Scientist: The target is a DUF2218 domain-containing protein from an unclassified Microbulbifer: MSTINKVEAEHDSQFLAFSTVIHIDSQKMIRRLCKHFAHKVNARWSSERGHIEFDMGFCDMNGSGDQLDLRCGANSGAELKEIIDCIDSHFLRFAKGVECSPQWNLMNS

The starting nanobody, numbered sequentially along its chain, is: QVQLQESGGGLVQPGGSLRLSCAASGSTSSIFNMGWYRQPPGKQREWVATITKKGRTFYADSVKGRFAISRDNAKNTVYLQMNDLKPEDTAVYYCNAFTPDGWSWGQGTQVTVSS

The predicted pose of the binder on its target:
């Protein structure tokens, strides 16, 4: 089941999503994502924490060794989908040697 | 570590207003963002609003136009102004912060909207 179906099935009122990815080097992934986006937007990180402030929303990254928790929010379902798609595409590029991608769960509002 | 303390909850009639406060203490200089979640009786916790370090605000669809999140950086305090309250807004409201130590949560404050 794709993340697009989950967002659409929960209607336009679902503007926050979270994902937990296991078996990943969380510090390395946080650094790569945040460094990449820092060229365009406000991105800040420390070893196991990262935050990206997009124009249309945000992405929080909380690492614990081999586990990475992601939380994305926006002001609309369409904007949330854009952020999720953006994170997914870069995640797959940076996850060399690891076959995983985020599986997103939506949080009702 | 960051500690969060909510206040301002209570009983209010439909159409009324309340302002919730969340004071942050401890290692507050590096907080990435703060926000509010709520748990209605018998339901899952749900997101209400987030304010980022740059002051951008994001709201759940159900509260847009009625609730306003704001921040006083000098006091390390985030507010949730709740107007035009409805019975559906009855919940325990939780403050949340994303910090270098991870996500931190307050203990919650009860808001009850009833005649």

All structures and binding changes here are computational predictions, unconfirmed by measurement.

In the nanobody's CDR3, Phe98 rests against the target's Arg49, Asp60, Met61 and Asn62. If Phe98→Tyr were the only difference, would binding stay the same?

Colleague: No, it is predicted to drop sharply, with no reliable bound structure. The swap adds only a hydroxyl, so this site may be sensitive to the ring's exact fit.

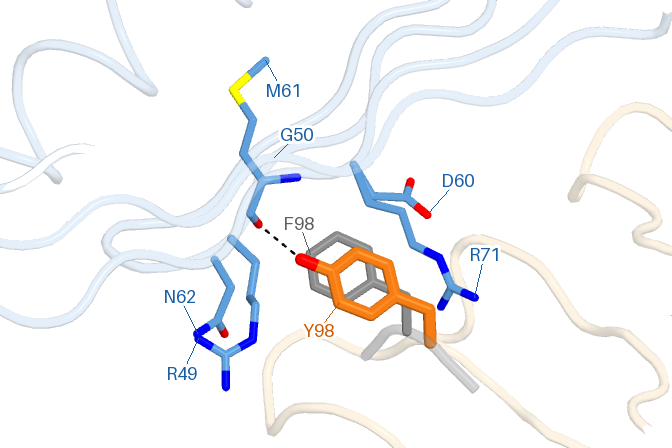
Phe98→Tyr near the target's Arg49, Asp60 and Asn62, with the old side chain gray, the new one orange and target residues blue. These views use one predicted model apiece and draw its polar contacts as dashes; the text follows the consensus of the predictions, so the two can differ.

Scientist: Our Phe58, in CDR2, lies against the target's Met56, Gly57, Phe58, Ala74 and Asn75. Would Phe58→Leu make the complex more or less stable?

Colleague: Much less stable, by prediction, and the binder's placement becomes uncertain. Leucine is still hydrophobic, but probably cannot cover this patch as a flat ring does.

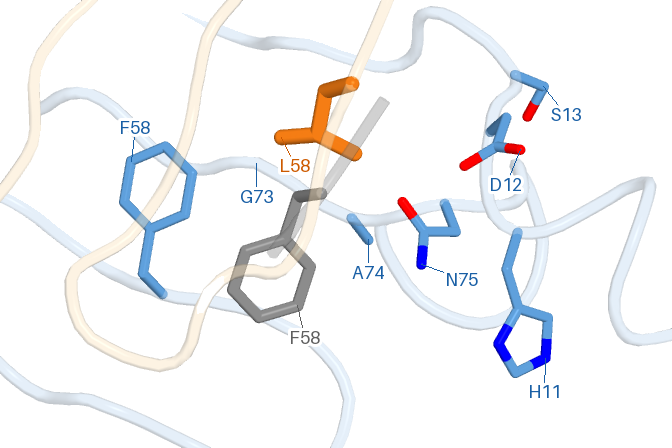
Phe58→Leu with the target's Phe58, Ala74 and Asn75.

Scientist: Asn33 in CDR1 hydrogen-bonds to the target's His51 and Asp60. Does Asn33→Lys make the binder stickier?

Colleague: No, it is modelled as far less sticky, without a dependable pose. Pairing lysine with Asp60 sounds attractive, but its long chain may not fit where a short polar group sits.

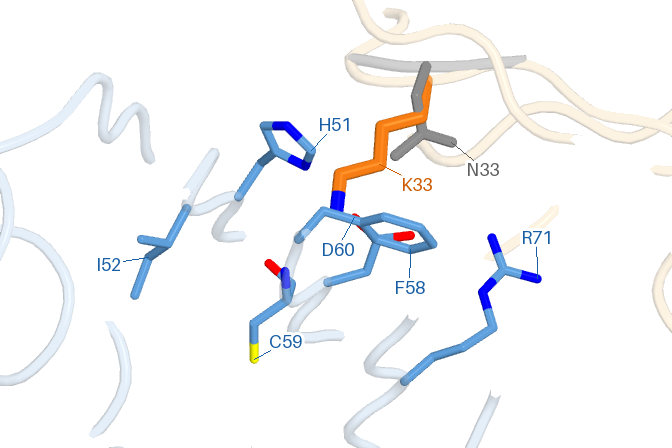
Asn33→Lys laid onto the earlier pose, near the target's His51 and Asp60.

Scientist: Next door, Phe32 contacts the target's Arg44, Arg49 and His51. What happens to affinity with Phe32→Tyr?

Colleague: Predicted affinity falls steeply, and no convincing complex emerges. A hydroxyl at the ring's tip may be poorly accommodated, though there are no trustworthy contacts to check that against.

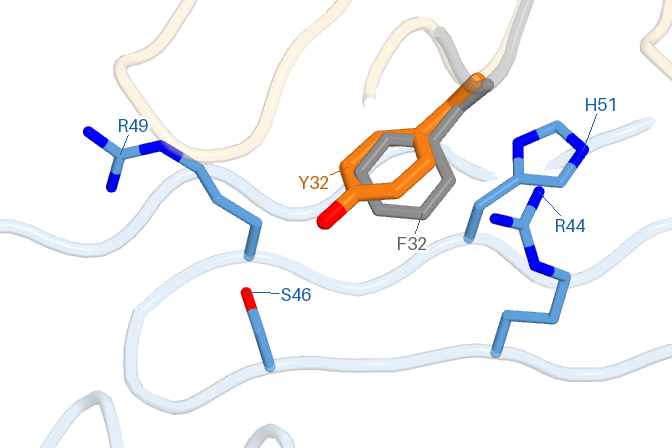
Phe32→Tyr laid onto the earlier pose, near the target's Arg44, Arg49 and His51.

Scientist: Back to our Phe98, against the target's Arg49 and Asp60 through Asn62. Is Phe98→Leu beneficial, detrimental or neutral?

Colleague: Strongly detrimental in the prediction, with the binding mode unresolved. Hydrophobic character alone seems insufficient here.

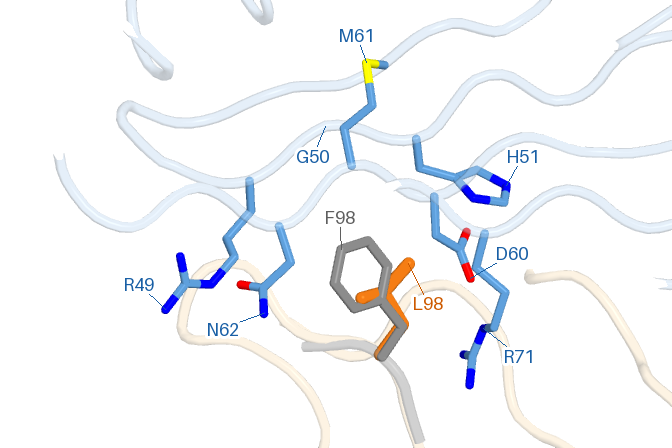
Phe98→Leu laid onto the earlier pose, near the target's Arg49, Asp60 and Asn62.

Scientist: Gly102 in CDR3 only grazes the target's Arg49 and Asn62. Does binding go down after Gly102→Phe?

Colleague: Yes, computed binding goes far down, and the candidate has no credible pose. Light contact need not mean spare room: a bulky ring could crowd the interface or distort the loop.

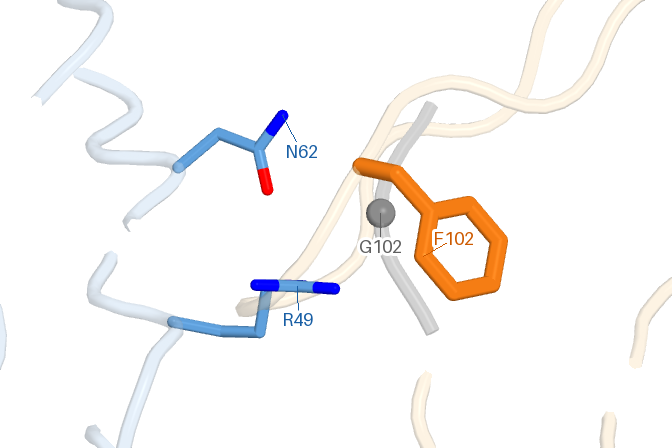
Gly102→Phe laid onto the earlier pose, beside the target's Arg49 and Asn62.

Scientist: Lys54 in CDR2 leans on the target's Asn42 and Glu53. With Lys54→Glu as the sole change from the incumbent, would binding hold?

Colleague: No, it is expected to decrease. The glutamate keeps those contacts and gains a hydrogen bond to Asn42, but it puts negative charge beside Glu53, and repulsion probably outweighs the gain.

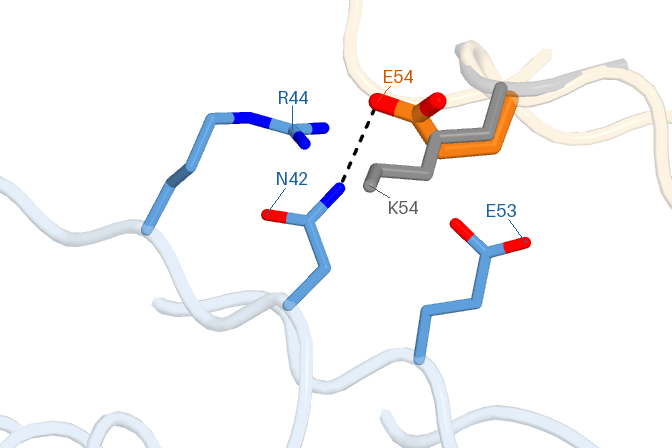
Lys54→Glu with the target's Asn42, Arg44 and Glu53.

Scientist: Thr57 in CDR2 hydrogen-bonds through its backbone to the target's Asn75. Is the complex more or less stable with Thr57→Tyr?

Colleague: The prediction is far less stable, with no well-defined arrangement. The contacts don't explain this, since tyrosine has the same backbone. Perhaps the branched threonine helps hold CDR2 in shape.

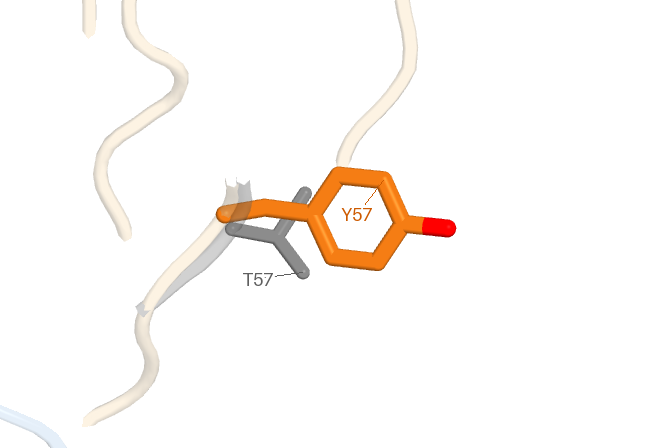
Thr57→Tyr laid onto the earlier pose, with no target residue close enough to draw.

Scientist: Arg56, also in CDR2, forms salt bridges with the target's Glu53 and Asp55. Is the Arg56→Ile candidate stickier?

Colleague: No, it is predicted to be much less sticky, and its position is unreliable. Isoleucine offers those acidic residues neither charge nor side-chain hydrogen bonds, which likely accounts for the loss.

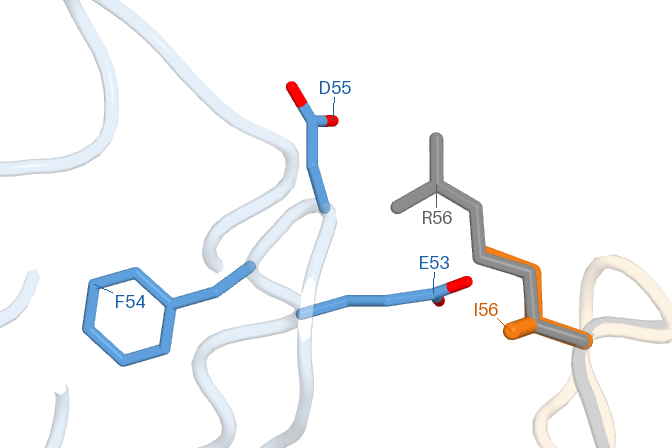
Arg56→Ile laid onto the earlier pose, near the target's Glu53 and Asp55.

Scientist: Our Thr52, in the same loop, touches and hydrogen-bonds to the target's Glu53. What does Thr52→Arg do to affinity?

Colleague: Modelled affinity plunges, leaving no pose to trust. The charge suits Glu53, but arginine is probably too long to replace a compact hydroxyl contact.

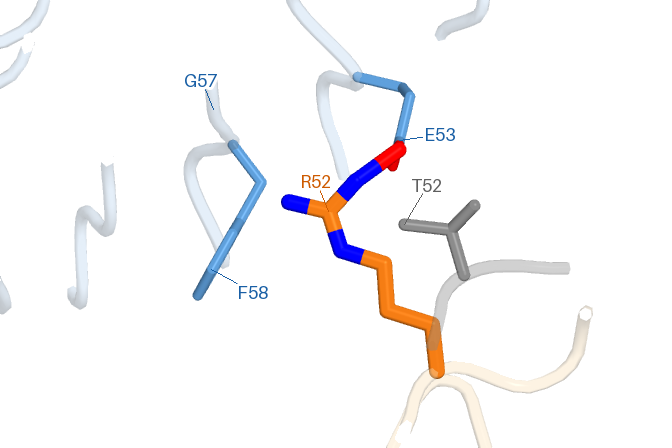
Thr52→Arg with the target's Glu53, Gly57 and Phe58.

Scientist: Take our Phe98 again, sitting on the target's Arg49, Asp60, Met61 and Asn62. Which label fits Phe98→Ile?

Colleague: Detrimental, according to the prediction. The nanobody adopts a different pose, with Ile98 against the target's His11 and Arg71. That suggests a branched chain cannot support the original arrangement.

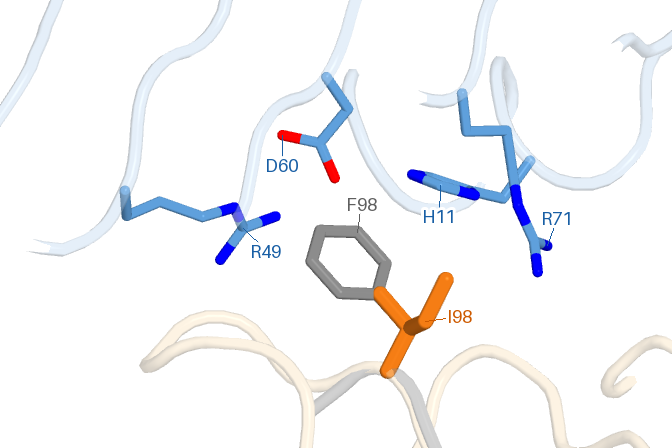
Phe98→Ile with the old binder laid onto the new pose, near the target's His11 and Arg71.

Scientist: Our Phe32 still faces the target's Arg44, Arg49 and His51. Does Phe32→Trp lower binding?

Colleague: No, predicted binding goes up, and this candidate becomes the incumbent. Trp32 keeps those neighbours and reaches the target's Trp45, Ser46 and Gly50, while our Pro100 settles against Ser46. The broad indole probably covers more of these strands. Tyrosine's result therefore seems to reflect its particular shape or hydroxyl, rather than a limit on size.

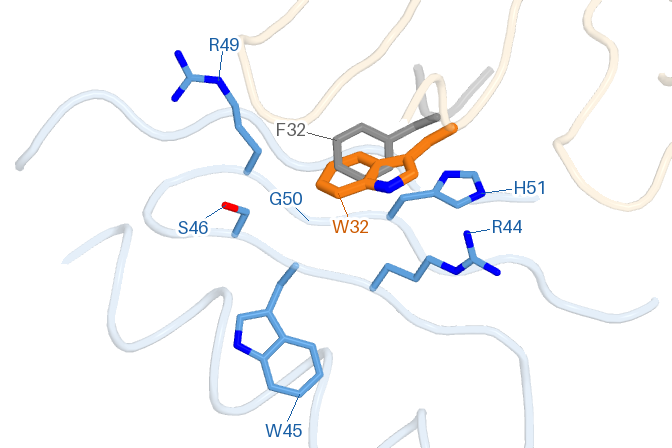
Phe32→Trp with the target's Arg44, Trp45, Ser46, Arg49, Gly50 and His51.

Scientist: With Trp32 in place, Pro100 in CDR3 touches the target's Ser46. If Pro100→Ala were the only difference, would binding remain the same?

Colleague: Yes, it is computed to stay about the same, so the incumbent keeps proline. Alanine just brushes the target's Ser46 and Arg49, suggesting that the proline ring contributes little.

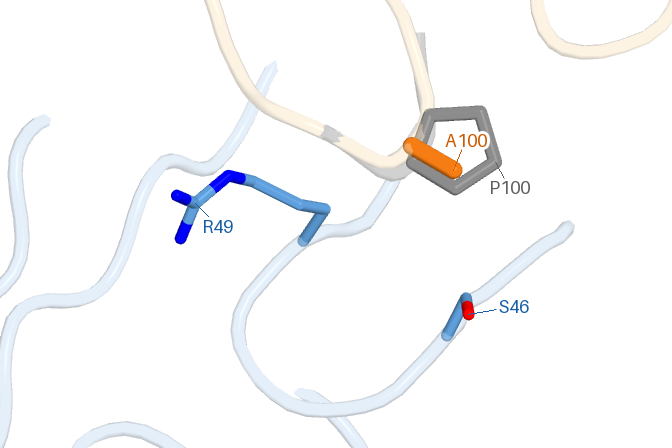
Pro100→Ala beside the target's Ser46 and Arg49.

Scientist: Our Phe98 now touches the target's His51 as well as Arg49 and Asp60 through Asn62. How would Phe98→Val affect the complex's stability?

Colleague: It is expected to be far less stable, with no secure placement. Valine presumably leaves much of the ring's space empty. Alongside tyrosine, leucine and isoleucine, it points to a close fit for phenylalanine.

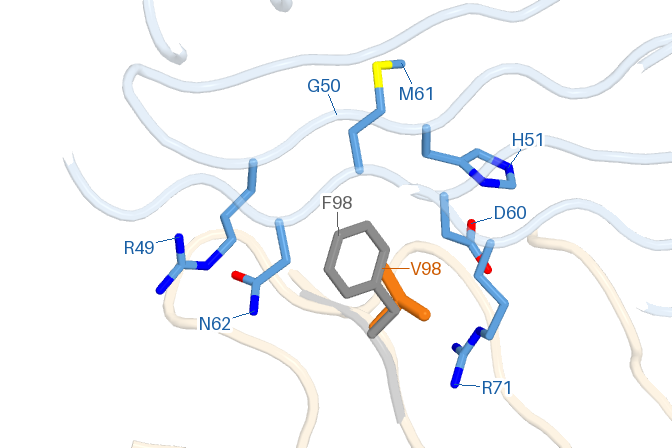
Phe98→Val with the target's Arg49, His51, Asp60 and Asn62.

Scientist: Our Lys54 contacts the target's Asn42 and Glu53, with a backbone hydrogen bond to the latter. Does Lys54→Thr make the binder stickier?

Colleague: Yes, it is modelled as stickier, and it joins Trp32 in the new incumbent. Thr54 gives up Asn42 but sits against Glu53 and hydrogen-bonds to it. Positive charge appears unnecessary here: a short, neutral donor can engage Glu53 without the repulsion a glutamate would bring.

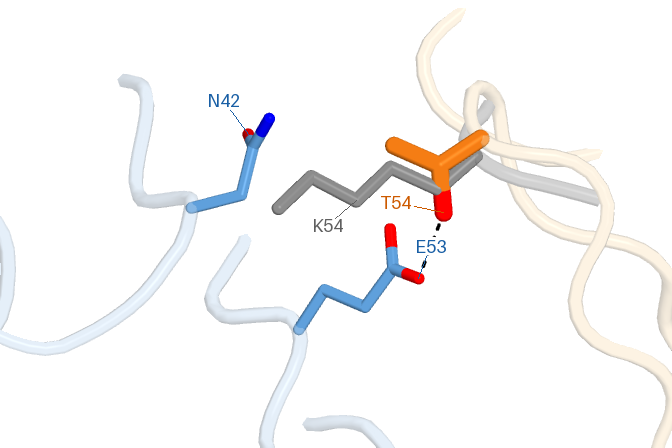
Lys54→Thr with the target's Asn42 and Glu53.

Scientist: In this incumbent, Asn33 rests on the target's His51 and hydrogen-bonds to its Asp60. What happens to affinity with Asn33→Thr?

Colleague: Predicted affinity rises, so the swap is carried forward. Thr33 keeps the bond to Asp60 but loses the His51 contact, and our Phe58 leaves the target's Met56. Those losses don't explain a gain. Given lysine's result, a compact hydrogen-bond donor may simply fit best.

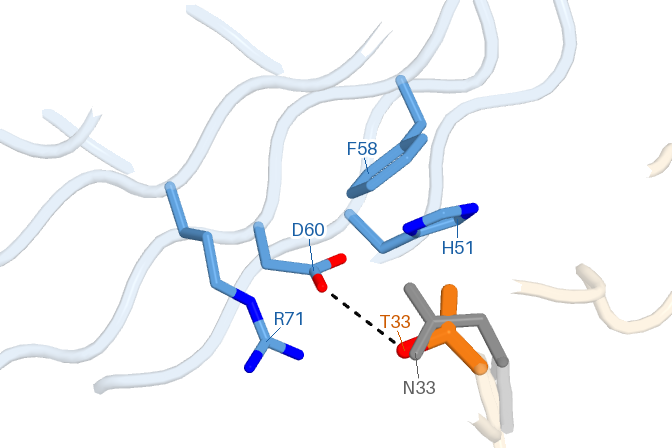
Asn33→Thr near the target's His51, Phe58, Asp60 and Arg71.

Scientist: Our Gly102 still lies just within reach of the target's Arg49 and Asn62. Would you call Gly102→Ser beneficial, detrimental or neutral?

Colleague: Neutral in the prediction, so glycine stays. Ser102 skims Arg49. Our Pro100 trades its packing on the target's Ser46 for backbone hydrogen bonds to Ser46 and Arg49, while our Phe98 loses Asn62. These shifts may cancel, and the position seems to tolerate a small side chain.

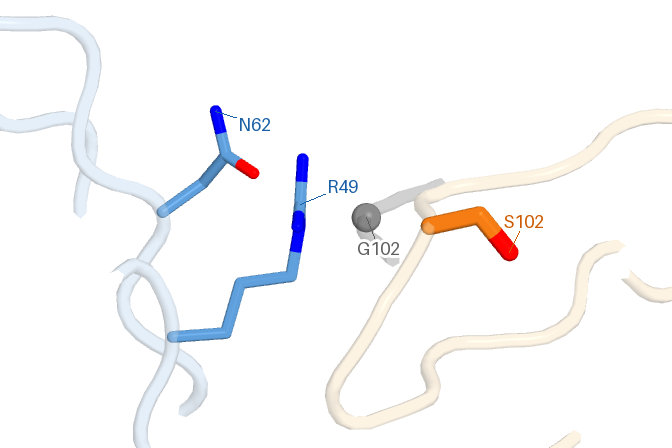
Gly102→Ser beside the target's Arg49 and Asn62.

Scientist: Our Phe58 now covers the target's Gly57, Phe58, Ala74 and Asn75. Does binding go down after Phe58→Val?

Colleague: Yes, it is predicted to go down, and the incumbent stands. Val58 loses Gly57 while keeping the others. Our Arg56 also stops packing against the target's Glu53, and our Ala60 leaves its Ser109. As with leucine, a smaller aliphatic group seems a poor substitute for the ring, though the contacts don't show why leucine fares worse.

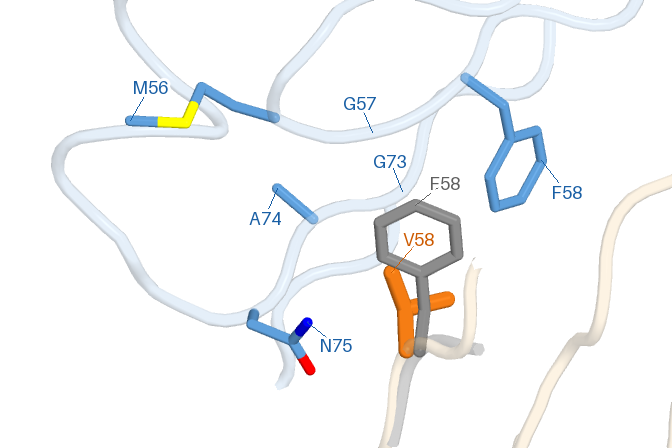
Phe58→Val with the target's Gly57, Phe58, Ala74 and Asn75.

Scientist: Which design comes out best overall?

Colleague: The one carrying Phe32→Trp, Lys54→Thr and Asn33→Thr. It is predicted to bind far better than the start, with a confidently modelled interface. Its sequence is: QVQLQESGGGLVQPGGSLRLSCAASGSTSSIWTMGWYRQPPGKQREWVATITKTGRTFYADSVKGRFAISRDNAKNTVYLQMNDLKPEDTAVYYCNAFTPDGWSWGQGTQVTVSS

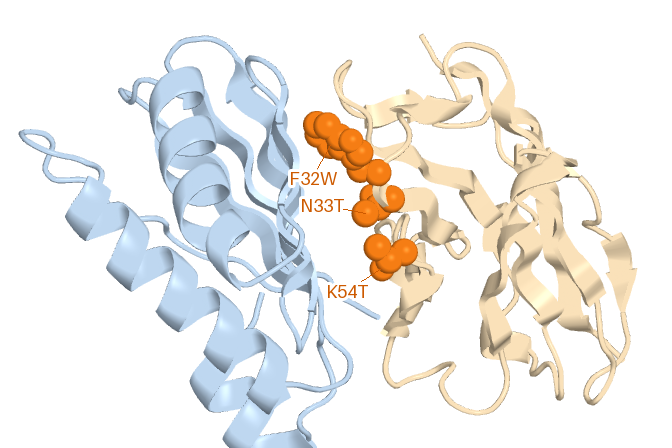
The final complex, with the target pale blue, the binder pale orange and the side chains that differ from the start as orange spheres.

Scientist: So what does this target want from a binder?

Colleague: The predictions favor well-fitted aromatic rings: tryptophan at binder position 32 across the target's Arg44 to His51 region, phenylalanine at 98 against its Arg49 and Asp60 through Asn62, and phenylalanine at 58 over its Phe58, Ala74 and Asn75.

They also favor short hydrogen-bond donors facing the target's acids, with our Thr33 at Asp60 and our Thr52 and Thr54 at Glu53. Our Arg56 supplies the positive charge near Glu53 and Asp55, and our Thr57 is best retained. Binder position 100 accepts alanine, and 102 accepts serine.

The swaps to avoid, on these predictions, are tyrosine at binder positions 32, 57 or 98, aliphatic replacements at 56, 58 or 98, long basic chains at 33 or 52, negative charge at 54, and a bulky ring at 102.